Student: The target is the UPF0148 protein APE_0207 from Aeropyrum pernix: MGGEGPGSDDIVKKMAQLMMQGAVMLDKTCPADGLPLFKLKTGDVVCPVHGKVVIVASDEEARDVEVEEIIREVRYRAARNVMKGLEEDNVDTVSKWLGVLETAERILAIRRGSRQGQGSVRGEGRESK

The starting binder is an antibody Fv, numbered sequentially along each chain: VH: QVQLVQSGAEVKKPGASVKVSCKASGYTFTDYIMNWVRQAPRQGLEWMGMIKPDIGLTRYAQKFKDRVTMTRDTSTSTVYMELSSLRSEDTAVYYCARANYDYYFPGAFDYWGQGTLVTVSS VL: DIVMTQTPLSLSVTPGQPASISCRSSESLLYVQFGNLLYWYLHKPGQPPQLLIYLGSKRASGVPDRFSGSGSGTDFTLKISRVEAEDVGVYYCMQGSELPKTFGGGTKVEIK

Where do they meet?

Tutor: All structures and outcomes here are computed predictions, not measurements. The site centres on target loops M25 to L37 and H50 to S58, with helical residues including S8, E66 and E69. I label binder residues heavy or light; the rest are the target's. Light CDR-L1 pairs backbones with V54 and V56, light CDR-L3 does so with D27 and T29, and the heavy loops cover P31 to P36.

Student: The first round is heavy Y104->F. What happens?

Tutor: It ranks about level, so the start remains the running best. With or without its hydroxyl, this CDR-H3 ring makes no lasting contact with the target.

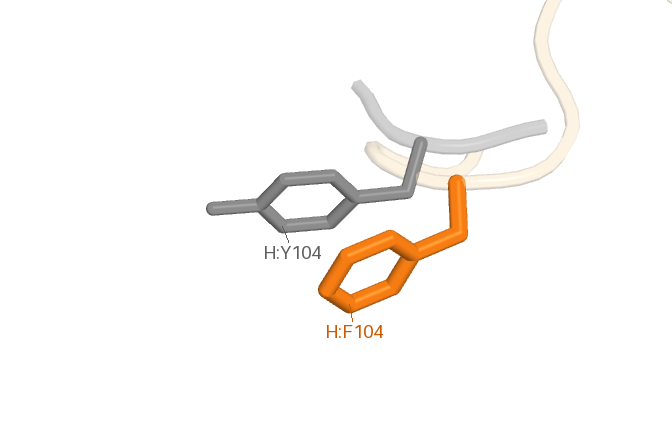
Heavy Y104->F, old side chain gray and new orange; target residues, blue in close-ups, are too distant to appear. These views use one predicted model apiece and draw its polar contacts as dashes; some don't hold up in repeat predictions, and the text doesn't count them.

Student: And light E98->D?

Tutor: Predicted binding is essentially unchanged, and the substitution is not kept. The shorter CDR-L3 acid stops resting against target D27 but retains the salt bridge to K28, which may be what matters.

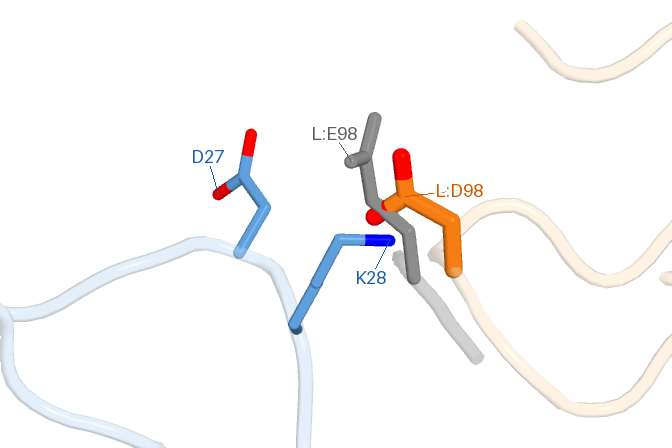
Light E98->D beside target D27 and K28.

Student: What about heavy Y104->F with light Q33->R?

Tutor: The pair ranks better and becomes the running best. In CDR-L1, glutamine touches target V53 and hydrogen-bonds to the V54 backbone. Arginine instead bonds to the backbone of target K52, lies against E66 and forms a salt bridge with E69. Heavy Y104->F alone is neutral, so the gain probably comes from a long, positive side chain reaching that acidic helix.

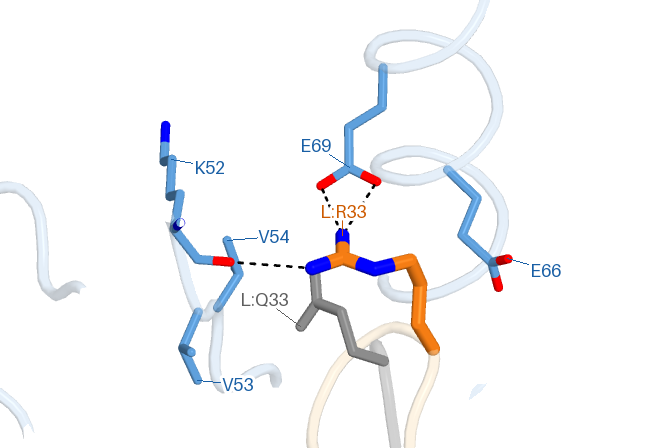
Light Q33->R with target K52, V53, V54, E66 and E69.

Student: How does light V32->Y fare?

Tutor: It is predicted to bind far more weakly and is dropped. This CDR-L1 valine nestles among target V54, V56, A62, V65 and E66. Tyrosine keeps the backbone bond to V54 but trades V56 for E69, while light R33 loses its contacts. The ring seems too bulky, displacing its neighbour.

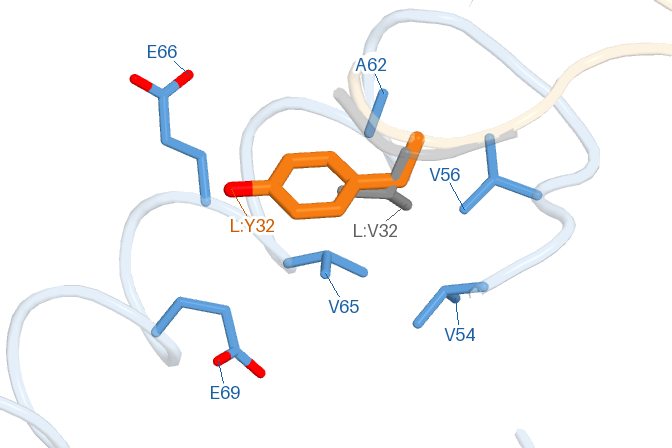
Light V32->Y among target V54, V56, A62, V65, E66 and E69.

Student: Heavy Y103->D?

Tutor: The prediction hardly moves, and the running best stands. Neither side chain at this CDR-H3 position engages the target consistently, which may explain why the charge is tolerated.

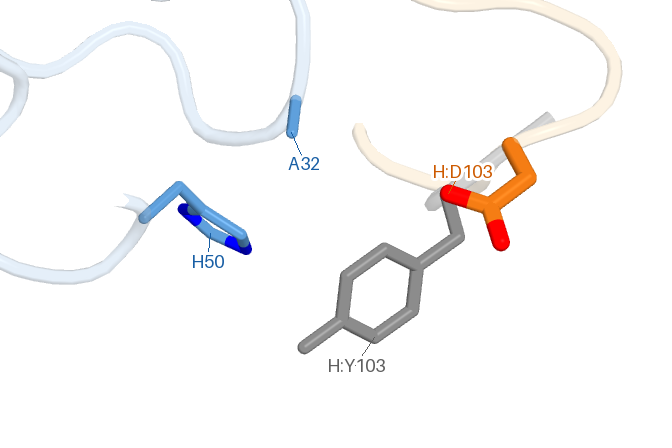
Heavy Y103->D near target A32 and H50.

Student: What does light L37->I do?

Tutor: It comes out ahead in the prediction and is carried forward. Both isomers sit against target P31 from CDR-L1, but the backbone of light G96 now hydrogen-bonds to T29. Branching nearer the backbone may help the adjoining loops settle.

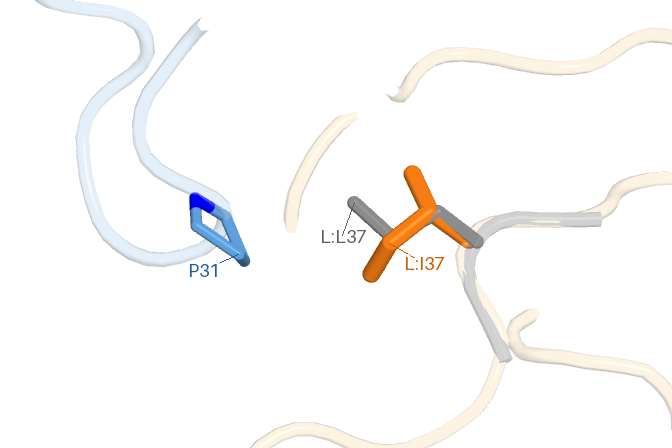
Light L37->I against target P31.

Student: And light R33->N?

Tutor: That is a poorer predicted binder, so arginine stays. Asparagine hydrogen-bonds to target E69 but gives up the salt bridge and the contacts with K52 and E66; light V32 also loses E66. Length and positive charge both appear useful here.

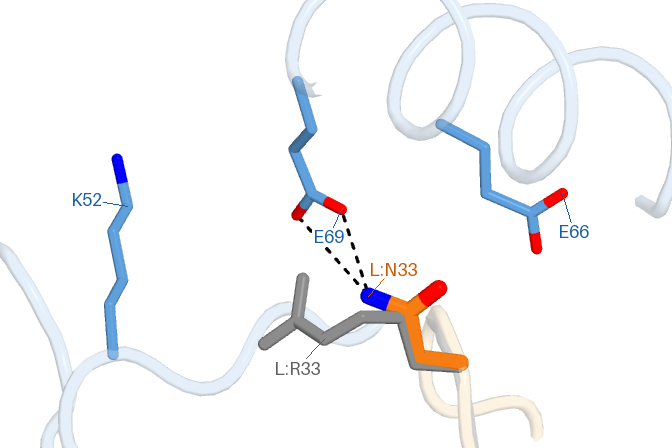
Light R33->N with target K52, E66 and E69.

Student: What comes of heavy I33->E?

Tutor: It roughly ties with the running best and is set aside. The CDR-H1 isoleucine rests on target G34, which glutamate only grazes. Heavy K52 picks up contacts with target D33 and G34, perhaps compensating, while light R33 loses its hydrogen bond.

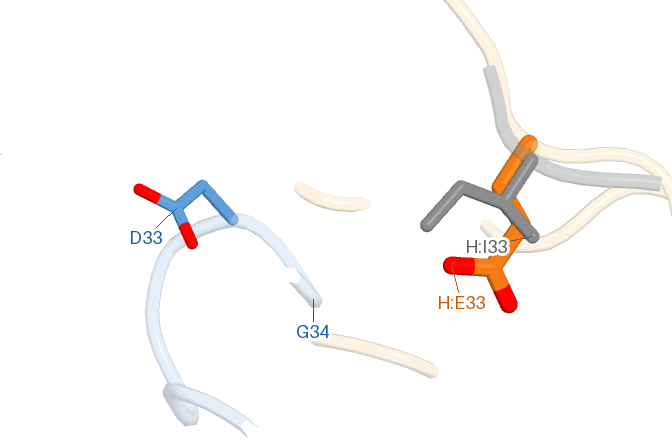
Heavy I33->E beside target D33 and G34.

Student: Heavy K52->R?

Tutor: It ranks worse, so CDR-H2 keeps its lysine. Arginine still touches target L35 and adds a hydrogen bond to the D33 backbone. However, heavy I33 loses G34, heavy I55 loses V12 and heavy Y101 loses A32. Accommodating the larger group may cost more packing than the bond repays.

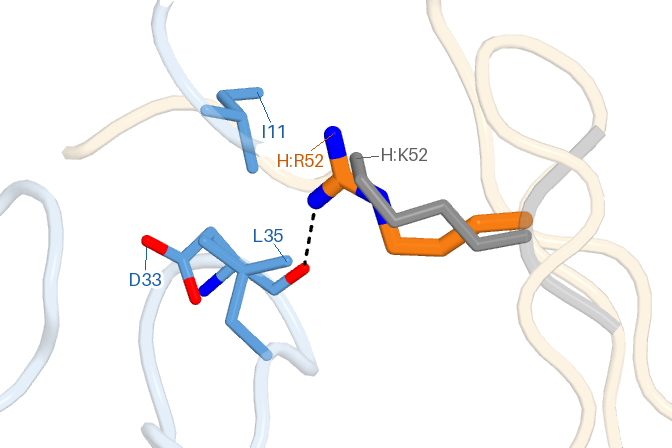
Heavy K52->R with target I11, D33 and L35.

Student: Suppose heavy D54->A comes with light L30->V.

Tutor: Together they fall behind in the prediction, and neither is kept. Heavy position 54, in CDR-H2, only skims the target either way. In CDR-L1, valine preserves the backbone pairing with V56 but lacks leucine's contact with D59. That shorter reach is a plausible cause, though this round cannot separate the substitutions.

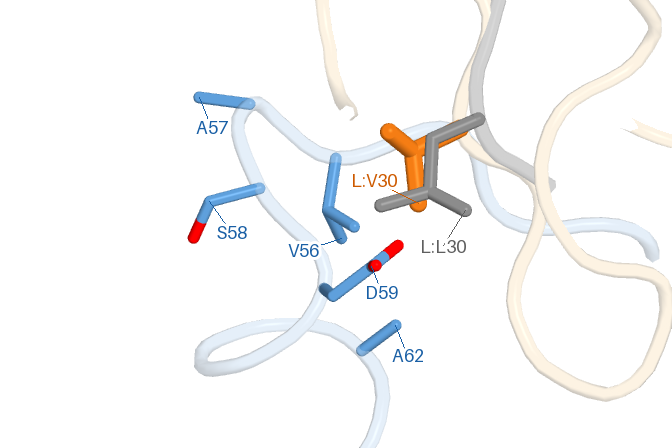
Light L30->V with target V56, S58 and D59.

Student: And heavy Y101->R with light Y31->L?

Tutor: This design ranks far worse and is discarded. In the running best, heavy Y101 of CDR-H3 covers target P31 through G34, and light Y31 of CDR-L1 touches P31, V53 and I55. The variant cannot be placed reliably, so its contacts are unknown. Losing broad rings around P31 may be responsible, but neither substitution can be singled out.

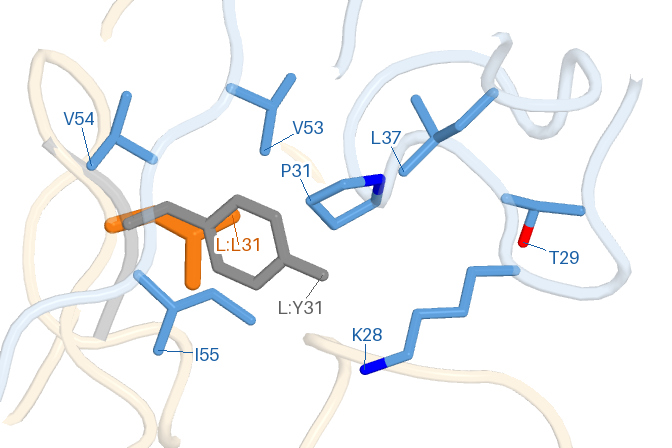
Light Y31->L with target P31, V53 and I55.

Student: What about heavy D54->L?

Tutor: It ranks much the same and is not adopted. Leucine settles against target S8, where aspartate merely brushes S8 and I11. This tolerance suggests that light L30->V is the costlier half of the earlier pair.

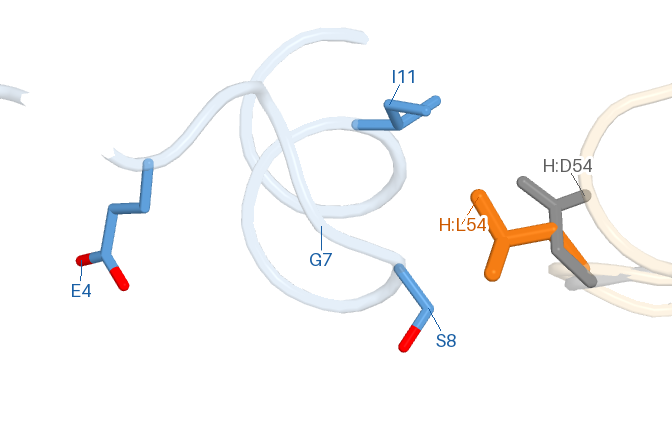
Heavy D54->L near target E4, G7, S8 and I11.

Student: Light F34->Y?

Tutor: It is predicted to bind slightly more tightly and becomes the running best. Either CDR-L1 ring lies against target P31 and A32, so the contacts do not explain the hydroxyl's small advantage.

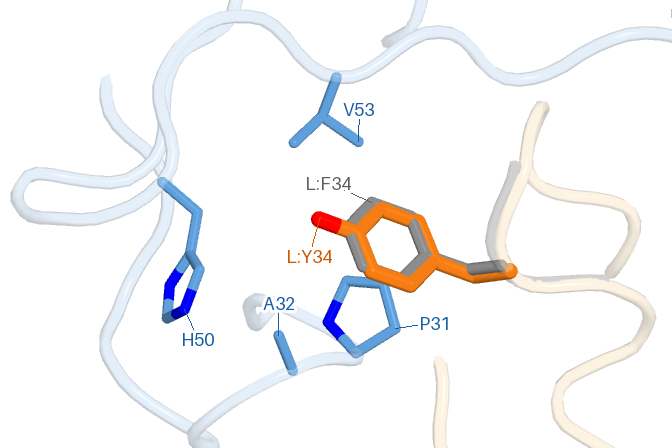
Light F34->Y with target P31, A32, H50 and V53.

Student: How do light Y34->I and light E98->S do together?

Tutor: They make a poorer predicted binder and are left out. Isoleucine keeps target P31 and touches M1 but loses A32. Serine has little contact with D27 or K28 and cannot form the salt bridge. Either the missing ring or the missing charge could matter.

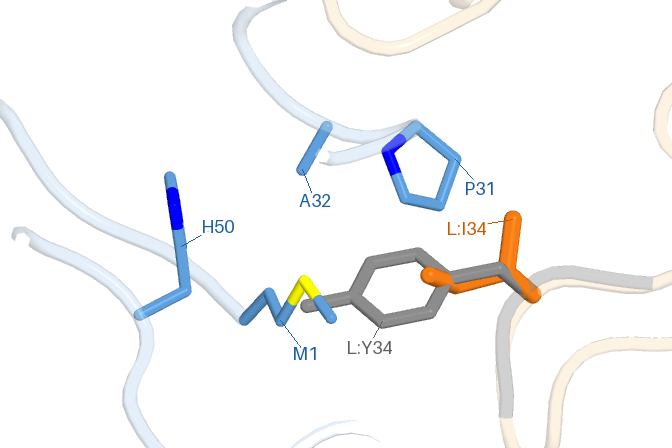
Light Y34->I with target M1, P31, A32 and H50.

Student: And light S97->K?

Tutor: It comes out far behind in the prediction, so serine stays. This CDR-L3 serine pairs backbones with target T29, whereas the lysine variant has no dependable binding arrangement. A long, charged side chain may not fit where the backbones approach so closely.

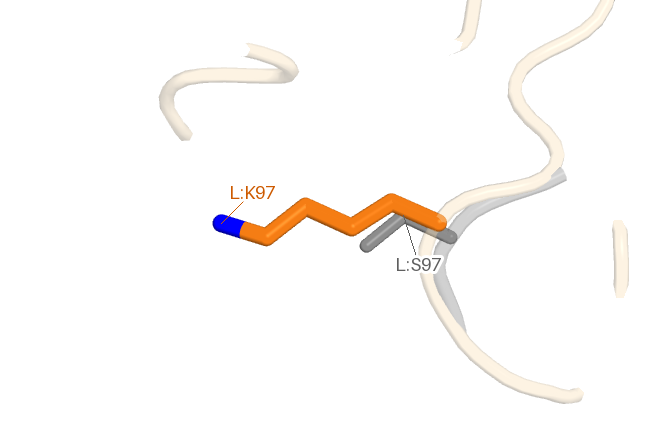
Light S97->K, with the old binder laid onto the new pose and no target residue near enough to draw.

Student: What about light R33->G with light Y34->F?

Tutor: The pair is predicted to bind more weakly, leaving the running best unchanged. Phenylalanine still touches target P31 and A32, but glycine offers only a backbone hydrogen bond to E66 in place of arginine's contacts. Since the ring swap alone has a slight effect, losing arginine probably explains most of the decline.

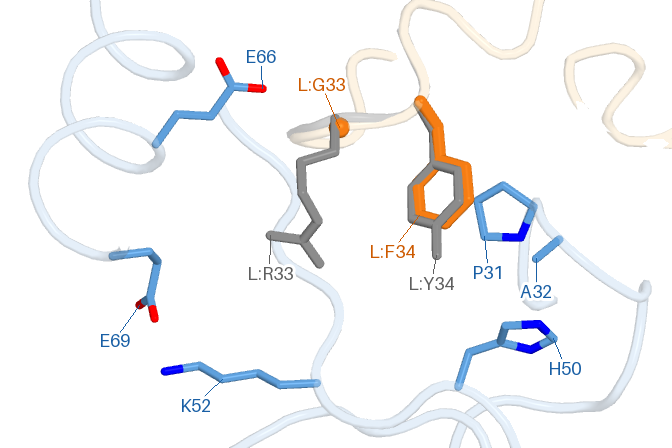
Light R33->G and Y34->F with target P31, A32, K52, E66 and E69.

Student: Which design is best overall?

Tutor: The one carrying heavy Y104->F with light Q33->R, L37->I and F34->Y. It ranks far better than the start, with moderate confidence in its predicted interface: VH: QVQLVQSGAEVKKPGASVKVSCKASGYTFTDYIMNWVRQAPRQGLEWMGMIKPDIGLTRYAQKFKDRVTMTRDTSTSTVYMELSSLRSEDTAVYYCARANYDYFFPGAFDYWGQGTLVTVSS VL: DIVMTQTPLSLSVTPGQPASISCRSSESLLYVRYGNILYWYLHKPGQPPQLLIYLGSKRASGVPDRFSGSGSGTDFTLKISRVEAEDVGVYYCMQGSELPKTFGGGTKVEIK

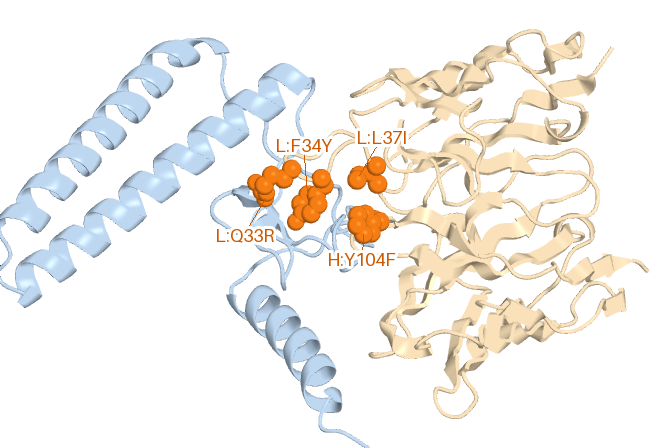
The final complex, target pale blue and binder pale orange, with side chains that differ from the start as orange spheres.

Student: So what does this target want from a binder?

Tutor: The predictions favor an interface led by the light chain, with light L30, V32, S97 and L99 pairing backbones with the target loops. They prefer a long, positive side chain at light 33, facing target E66 and E69, and compact residues at light 32 and 97. Around target P31, they favor isoleucine at light 37 and, slightly, tyrosine at light 34.

Paired substitutions suggest, less firmly, keeping the rings of light Y31 and heavy Y101, leucine at light 30, and an acid at light 98 for target K28. Heavy 33, 54, 103 and 104 tolerate the single substitutions tried, without gain. The predictions argue against adding bulk at light 32, light 97 or heavy 52, and against shortening light R33.